The target was a putative pterin-4-alpha-carbinolamine dehydratase.

Target sequence: MVERLKPEDRAAGLNSLPDWHLCEGREAIFKSFKFRDFREAFGFMTQVALVAEKMNHHPEWSNVYRTVDITLATHDVGGLSDLDLELAHEINRIASPA

Starting minibinder sequence: SSNDNLESSAELLYSEKAGAYYLQVEIKNKNPDDDKDAEKLLKKLKELFEAEGVKYNLLQARGEYLFTIQGSKEEAKKVKAKVKEILSQ

Here is the predicted structure of the unmutated complex.
């Protein structure tokens, strides 16, 4: 069962994701990614889509050319859940592969 | 009180999942069209955190500011006390 993060777990999660930002007026997190070109942006989105589908948890996102804007929240709980934190970490890993 | 335009709080939180303490400092600007008071407070808090050598994250939206600081229990309590001094003036 997915639950809204308790304040202490939200604080820990946000602290582990310093490059994500709190959305204005809602309990959601946001990050904008800029790639070398559209091919790399679309490839990134394709990999994120596969992870999102495996998790059954999907981002609110948009792409304009080489820029991908991603917002994460869990609508069912009216805020952030562990799924948002997990997906944010996966997105960061995909964006900066070793 | 020295500033009626700002709502603020400082809370020491323990996350069992992370096994760590967090100091959460929230600031809400009642008049978001005028950031002067909020910017002054943010500067003071950033200077404090940098002087204490603590890592912090600042999340912000229009008129809303959230600091999260991780540290040992004793570090977080020490910094919280200093934050409370700043918040009270």

All structures and binding effects described here were computed, and none was measured.

## Step 1: Ser9 and Arg62

The binder received threonine in place of Ser9, on its first strand, and proline in place of Arg62, in a loop. Neither old residue had assignable contacts, since the starting design could not be placed reliably on the target. Predicted affinity increased greatly, and the variant became the running best.

Thr9 made no lasting contact, and Pro62 only grazed the target's Glu24. Proline may have stiffened the loop in a useful shape, but the contacts did not explain the gain, and neither substitution was tested alone.

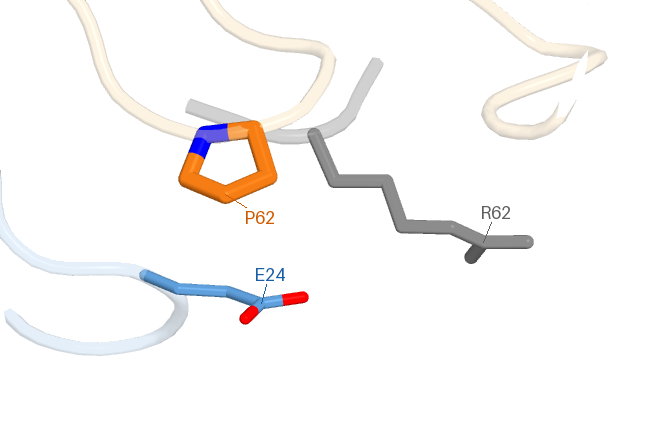
Proline (orange) in place of the binder's Arg62 (gray), with the target's Glu24 in blue. These views use one predicted model apiece and draw its polar contacts as dashes; the text follows the consensus of the predictions, so the two can differ.

## Step 2: Lys77

Glutamate was put in place of Lys77, which lay on the binder's second helix and had no persistent contact with the target. The result was a large predicted loss, and lysine stayed. Glu77 made no such contact either, leaving the outcome unexplained, although reversing a charge might have disturbed the binder's fold or its long-range electrostatics.

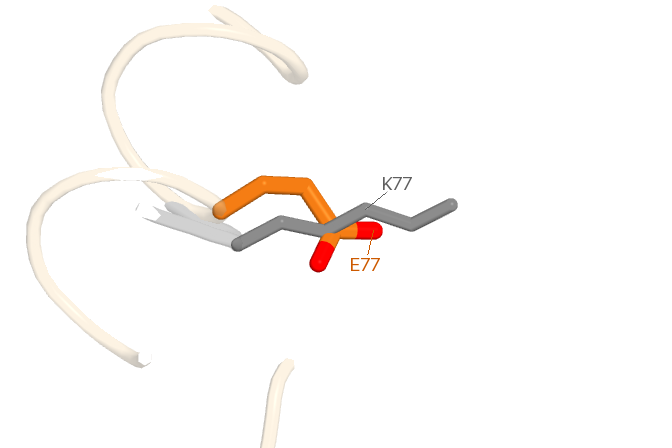
Glutamate in place of the binder's Lys77, with no target residue near enough to be drawn.

## Step 3: Ser15

On the binder's first strand, phenylalanine went in place of Ser15, which rested against the target's Glu8 and hydrogen-bonded to its Asp9. This variant was predicted to bind far worse and was set aside. It had no dependable bound structure. Phenylalanine lacks the hydroxyl that suits a carboxylate partner, and its ring was probably too bulky so near the target's helix.

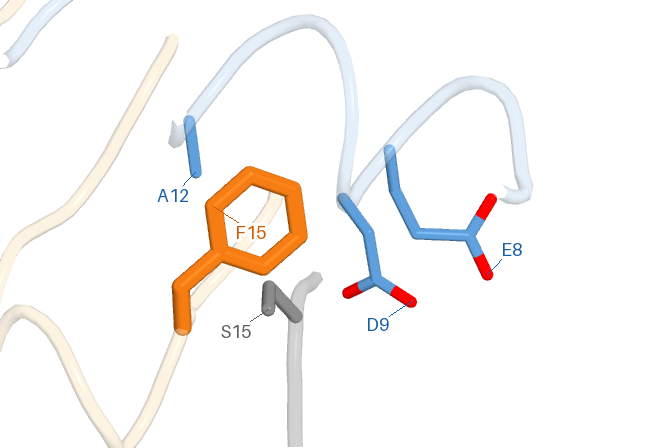
Phenylalanine in place of the binder's Ser15, with target residues Glu8, Asp9 and Ala12.

## Step 4: Asn57 and Gln70

Histidine was introduced in place of both Asn57 and Gln70, on the binder's third and fourth strands. Asn57 had hydrogen-bonded to the target's backbone at Leu14 and Leu17 and lain against its Asn15, which Gln70 only brushed. Predicted affinity decreased sharply, and neither substitution was kept.

The new contacts could not be assigned. A rigid ring may have been unable to reproduce the hydrogen bonds of the small Asn57 amide, though either histidine could have been responsible.

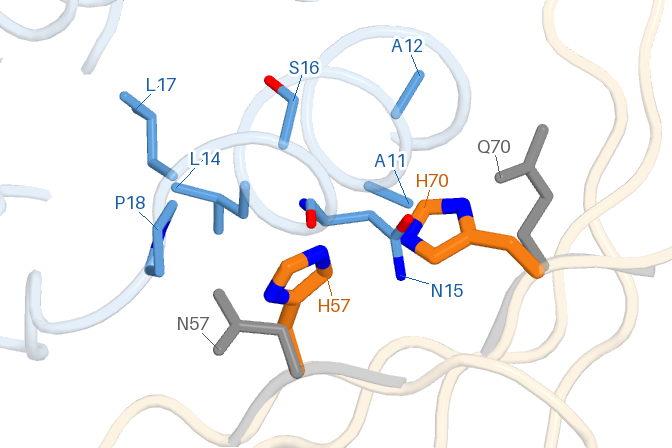
Histidines in place of the binder's Asn57 and Gln70, overlaid on the earlier pose near target residues Leu14, Asn15 and Leu17.

## Step 5: Asn57 and Leu59

The binder's third strand took isoleucine in place of Asn57 and threonine in place of Leu59. Asn57 had bonded to the target's backbone, while Leu59 nestled among the target's Leu14, Trp20, His21 and Leu22. A large predicted loss left the running best unchanged.

No clear binding mode emerged. An isoleucine side chain cannot form hydrogen bonds, and threonine offers less nonpolar surface than leucine, so either or both of these neighboring anchors may have been weakened.

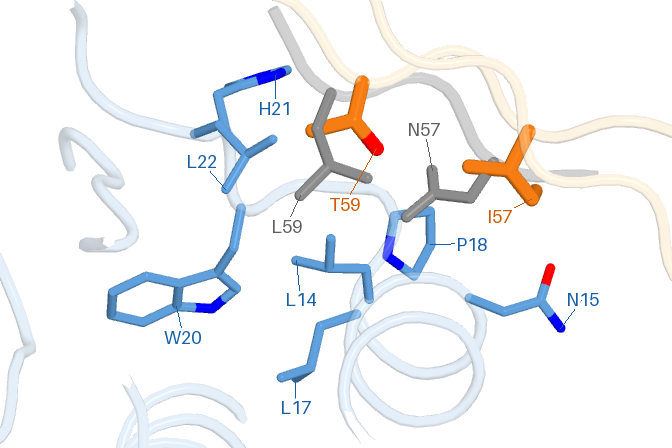
Isoleucine and threonine in place of the binder's Asn57 and Leu59, with target residues including Leu14, Leu17, Trp20 and Leu22.

## Step 6: Tyr22

Threonine was tried in place of Tyr22, a residue of the binder's second strand that lay across the target's Ala11, Ala12 and Asn15. The design was predicted to bind much worse, so tyrosine remained. The variant's position on the target was uncertain. A side chain both short and polar was perhaps a poor cover for the alanine methyl groups.

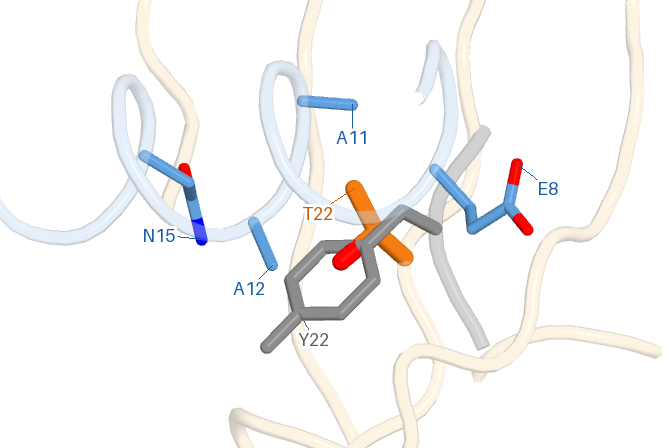
Threonine in place of the binder's Tyr22, with target residues Glu8, Ala11, Ala12 and Asn15.

## Step 7: Gln24 and Asn57

This step put tyrosine in place of Gln24, on the binder's second strand, and glycine in place of Asn57. Gln24 had just reached the target's Ala11, whereas Asn57 held the target's backbone at Leu14 and Leu17. Predicted affinity decreased steeply, and the pair was dropped.

No trustworthy complex resulted. Glycine removed the bonding amide and may also have loosened the strand, but a contribution from the tyrosine could not be excluded.

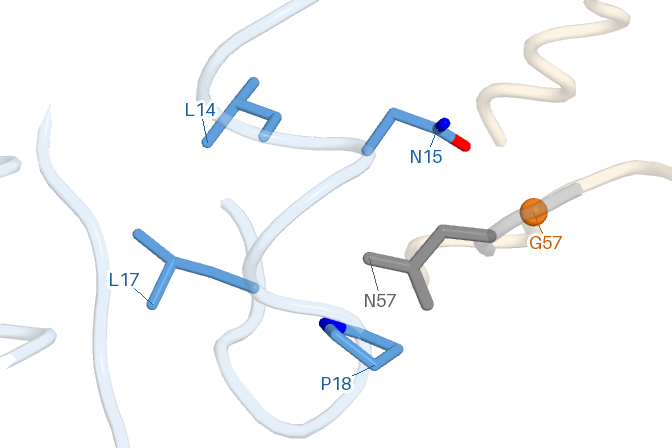
Glycine in place of the binder's Asn57, with target residues Leu14, Asn15, Leu17 and Pro18.

## Step 8: Ala61

Valine went in place of Ala61, on the binder's third strand, where alanine had sat against the target's Leu22. This substitution alone brought a large predicted loss and was discarded. The variant had no well-defined placement. Room beside Leu22 was probably too limited for a branched side chain, even a nonpolar one.

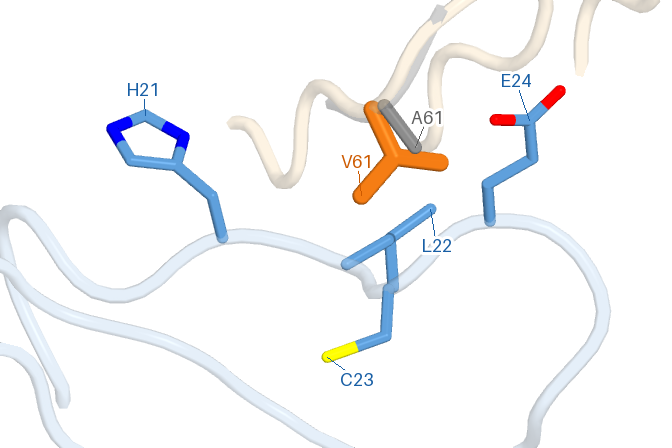
Valine in place of the binder's Ala61, superimposed on the earlier pose with target residues His21 to Glu24.

## Step 9: Lys17 and Thr68

The binder was given glycine in place of Lys17, in a loop, and isoleucine in place of Thr68, on the fourth strand. Lys17 had touched the target's Asp9 and formed a salt bridge with its Asp82. Thr68 had pressed against the target's Ala11 and Asn15, hydrogen-bonding to the latter through both side chain and backbone. The variant was predicted to bind far worse and was not retained.

Its contacts were unresolved. Losing the positive charge, the hydroxyl or both plausibly left polar target groups without partners.

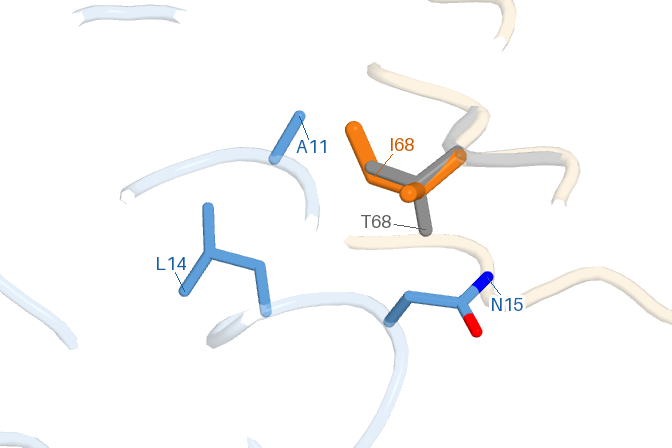
Isoleucine in place of the binder's Thr68, laid over the earlier pose with target residues Ala11, Leu14 and Asn15.

## Step 10: Lys17 and Ala61

Threonine in place of the binder's Lys17 was combined with serine in place of its Ala61. The lysine had met the target's Asp9 and Asp82, and the alanine its Leu22. The predicted loss was large, and the running best stood.

The complex could not be modelled with confidence. Threonine could not supply a salt bridge, and serine brought a hydroxyl to a nonpolar contact, so either might have accounted for the result.

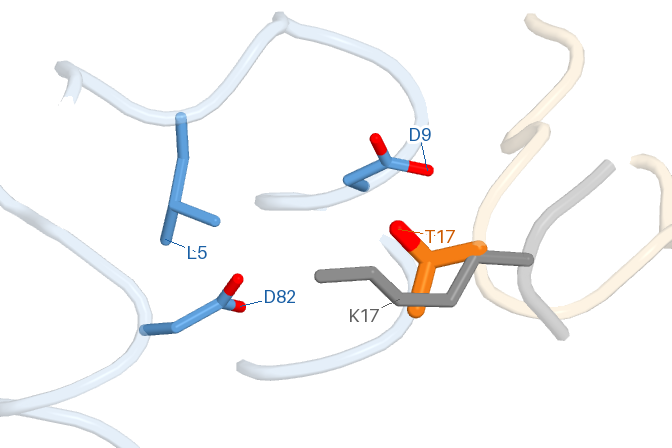
Threonine in place of the binder's Lys17, overlaid on the earlier pose with target residues Leu5, Asp9 and Asp82.

## Step 11: Asn57 and Leu59

Next came phenylalanine in place of the binder's Asn57 and asparagine in place of its Leu59. The old residues had engaged, respectively, the target's backbone and its patch of Leu14, Trp20, His21 and Leu22. Predicted affinity decreased greatly, and both original residues stayed.

No reliable arrangement was found. The pair put a nonpolar ring at a hydrogen-bonding site and an amide at a largely nonpolar one, two likely mismatches whose costs could not be separated.

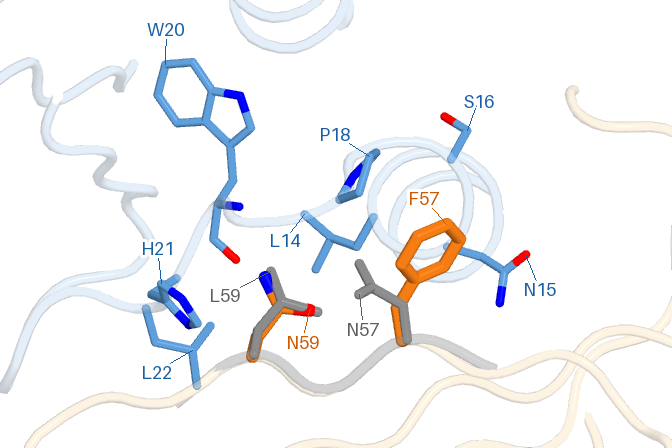
Phenylalanine and asparagine in place of the binder's Asn57 and Leu59, set on the earlier pose near target residues Leu14, Asn15, Trp20 and Leu22.

## Step 12: Gln24 and Ala61

The binder took glutamate in place of Gln24, which skimmed the target's Ala11, and tyrosine in place of Ala61, which abutted the target's Leu22. Predicted to bind much worse, the variant was abandoned. Its binding geometry was undetermined. Crowding by tyrosine would fit the earlier result with valine, although the added negative charge may also have mattered.

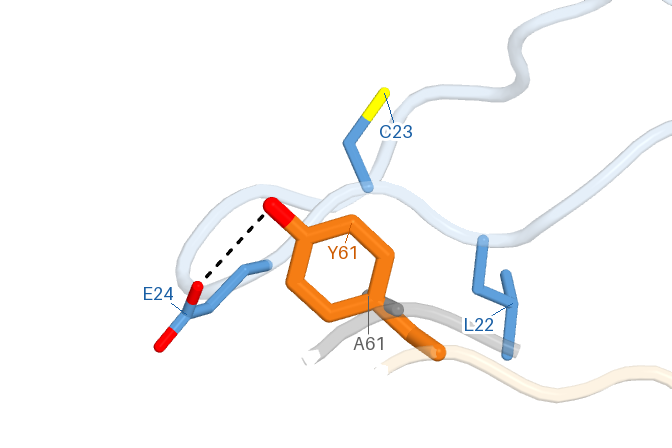
Tyrosine in place of the binder's Ala61, with target residues Leu22, Cys23 and Glu24.

## Step 13: Tyr22 and Gln60

Phenylalanine was put in place of the binder's Tyr22, and isoleucine in place of Gln60 on its third strand. Tyr22 had covered the target's Ala11, Ala12 and Asn15, while the main chain of Gln60 hydrogen-bonded to the target's His21 and to the backbone of its Leu22. The outcome was a predicted loss, and neither substitution was carried forward.

Both new residues preserved those contacts, as was reasonable for a retained ring and for bonds made by the main chain. However, the binder's Leu59 lost its packing against the target's Trp20. That may have explained the decrease, but it could not be traced to one substitution.

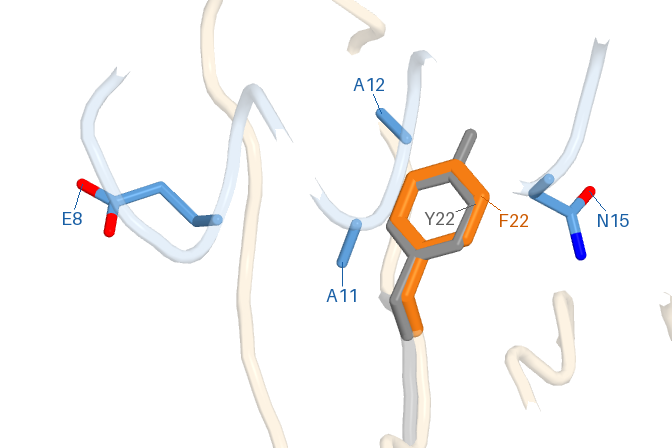
Phenylalanine in place of the binder's Tyr22, with target residues Glu8, Ala11, Ala12 and Asn15.

## Step 14: Tyr14 and Gln70

Phenylalanine in place of Tyr14, on the binder's first strand, accompanied asparagine in place of Gln70. The old residues had made only glancing contact with the target's Glu8 and Asn15, respectively. Predicted affinity decreased sharply, leaving the running best as it was. The variant could not be positioned with any certainty, and such faint contacts did not explain why two conservative substitutions cost so much.

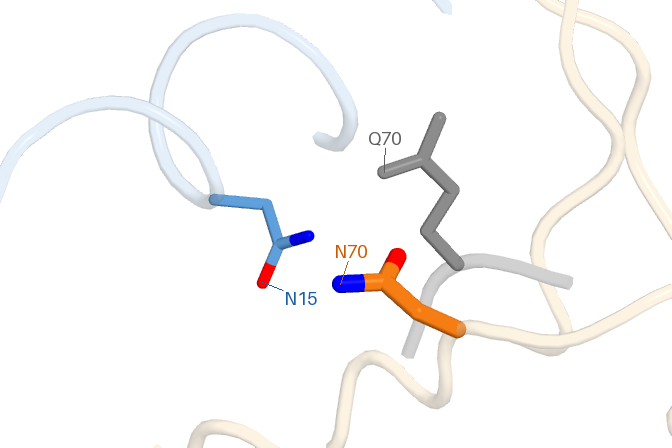
Asparagine in place of the binder's Gln70, with the target's Asn15.

## Step 15: Ile69

On the binder's fourth strand, alanine went in place of Ile69, which lightly touched the target's Asn15. The variant was predicted to bind better and became the running best.

Ala69 touched Asn15 just as lightly. Elsewhere, the backbone of the binder's Lys55 gained a hydrogen bond to that target residue, while the backbone of Gln60 lost its bond to the target's His21. The benefit was therefore probably indirect, with the smaller side chain letting the binder's sheet settle differently.

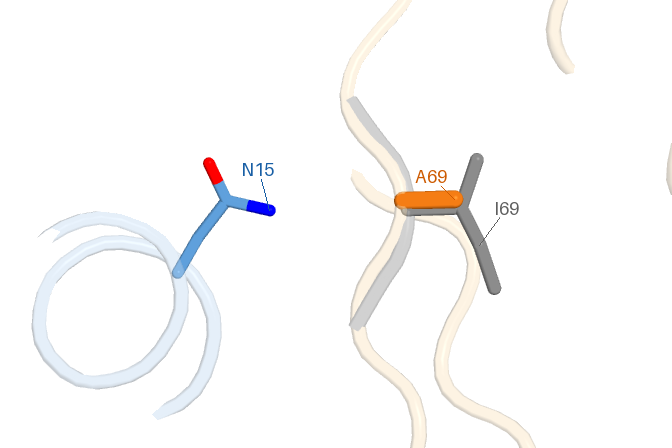
Alanine in place of the binder's Ile69, with the target's Asn15.

## Step 16: Gln70

Methionine was tried in place of the binder's Gln70, still in marginal contact with the target's Asn15. A large predicted loss followed, and glutamine was kept. No credible bound structure was obtained. Methionine has a similar length but no amide, which suggested that polar chemistry mattered here. The earlier histidine and asparagine variants, though each carried a second substitution, were consistent with a need for glutamine's reach and shape as well.

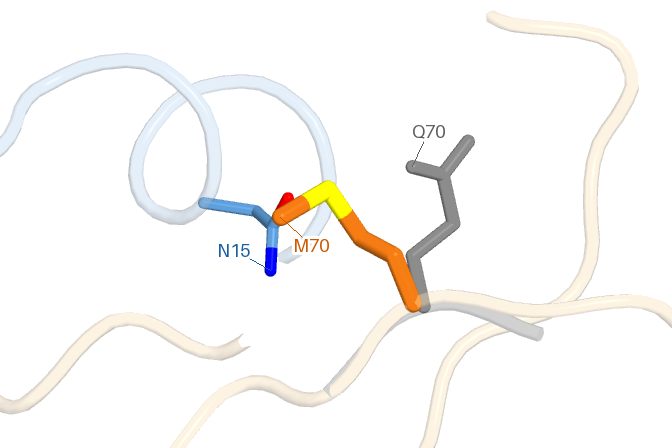
Methionine in place of the binder's Gln70, superimposed on the earlier pose with the target's Asn15.

## Step 17: Tyr22 and Leu58

The binder received valine in place of Tyr22 and, on its third strand, phenylalanine in place of Leu58. Tyr22 had lain over the target's Ala11, Ala12 and Asn15, and Leu58 had grazed the target's Trp20. Predicted affinity increased, and both substitutions entered the running best.

Val22 still covered the two alanines but no longer Asn15, and Phe58 brushed the target's Trp20 and His21. The binder's Gln60 regained its backbone bond to His21 and also packed against it, while Pro62 settled onto the target's Glu24. The backbone bonds from the binder's Lys55 and Thr68 to the target's Asn15 disappeared.

Valine resembles threonine in shape but is wholly nonpolar, so it may have suited the alanines better than threonine did in step 6. That comparison was imperfect because Phe58 and Ala69 were now present, and neither new substitution could be credited alone.

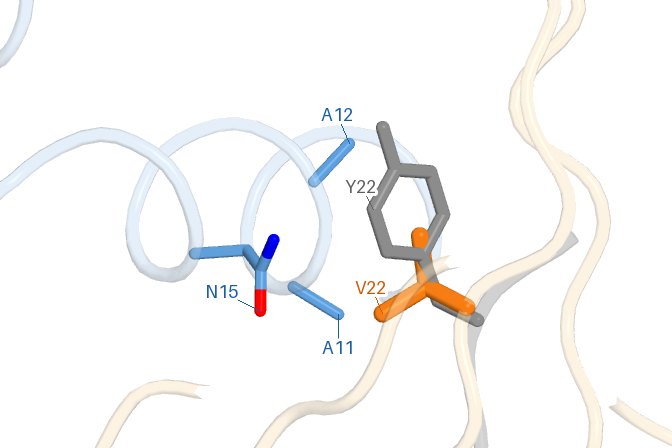
Valine in place of the binder's Tyr22, with target residues Ala11, Ala12 and Asn15.

## The resulting design

The best design overall came from step 17. It differed from the start by Thr9, Val22, Phe58, Pro62 and Ala69, and it was predicted to bind far better, with a confidently modelled interface.

Final sequence: SSNDNLESTAELLYSEKAGAYVLQVEIKNKNPDDDKDAEKLLKKLKELFEAEGVKYNFLQAPGEYLFTAQGSKEEAKKVKAKVKEILSQ

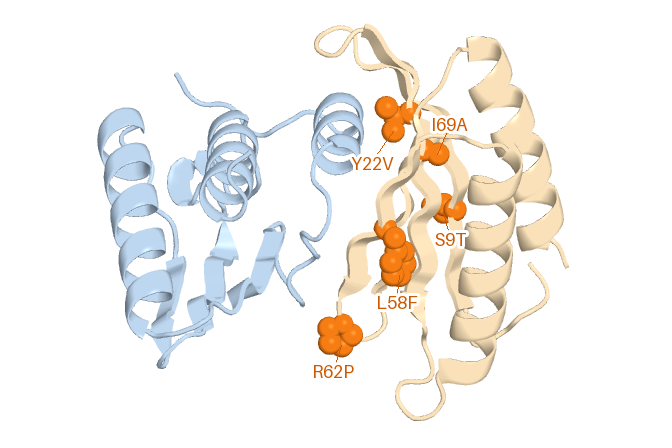
The whole final complex, with the target in pale blue, the binder in pale orange and the side chains that differ from the start as orange spheres.

## What the predictions favored

The predictions favored a binder sheet laid against the target's helix and the loop following it. At its center, the binder's Asn57 supplied a small amide for the target's backbone at Leu14 and Leu17, and Leu59 a nonpolar side chain for the target's Leu14, Trp20, His21 and Leu22. The binder's Gln60 held that loop through its main chain. A small Ala61 joined the binder's Leu66 against the target's Leu22, with Pro62 beside the target's Glu24.

Along the helix, the favored binder offered nonpolar surface at position 22 to the target's Ala11 and Ala12, and hydrogen bonds from Thr68 and Gln70 to the target's Asn15. The binder's Leu13 and compact Ser15 lay against the target's Glu8, with Ser15 also bonding to its Asp9. The binder's positively charged Lys17 formed salt bridges with the target's Asp9 and Asp82.

Single substitutions in the binder argued against bulk at positions 15 and 61, threonine at 22, methionine at 70 and, for unclear reasons, glutamate at 77. Replacing Lys17, Asn57, Leu59 or Thr68 was also disfavored, though only paired substitutions supported this. Every predicted gain left those polar and nonpolar anchors in place.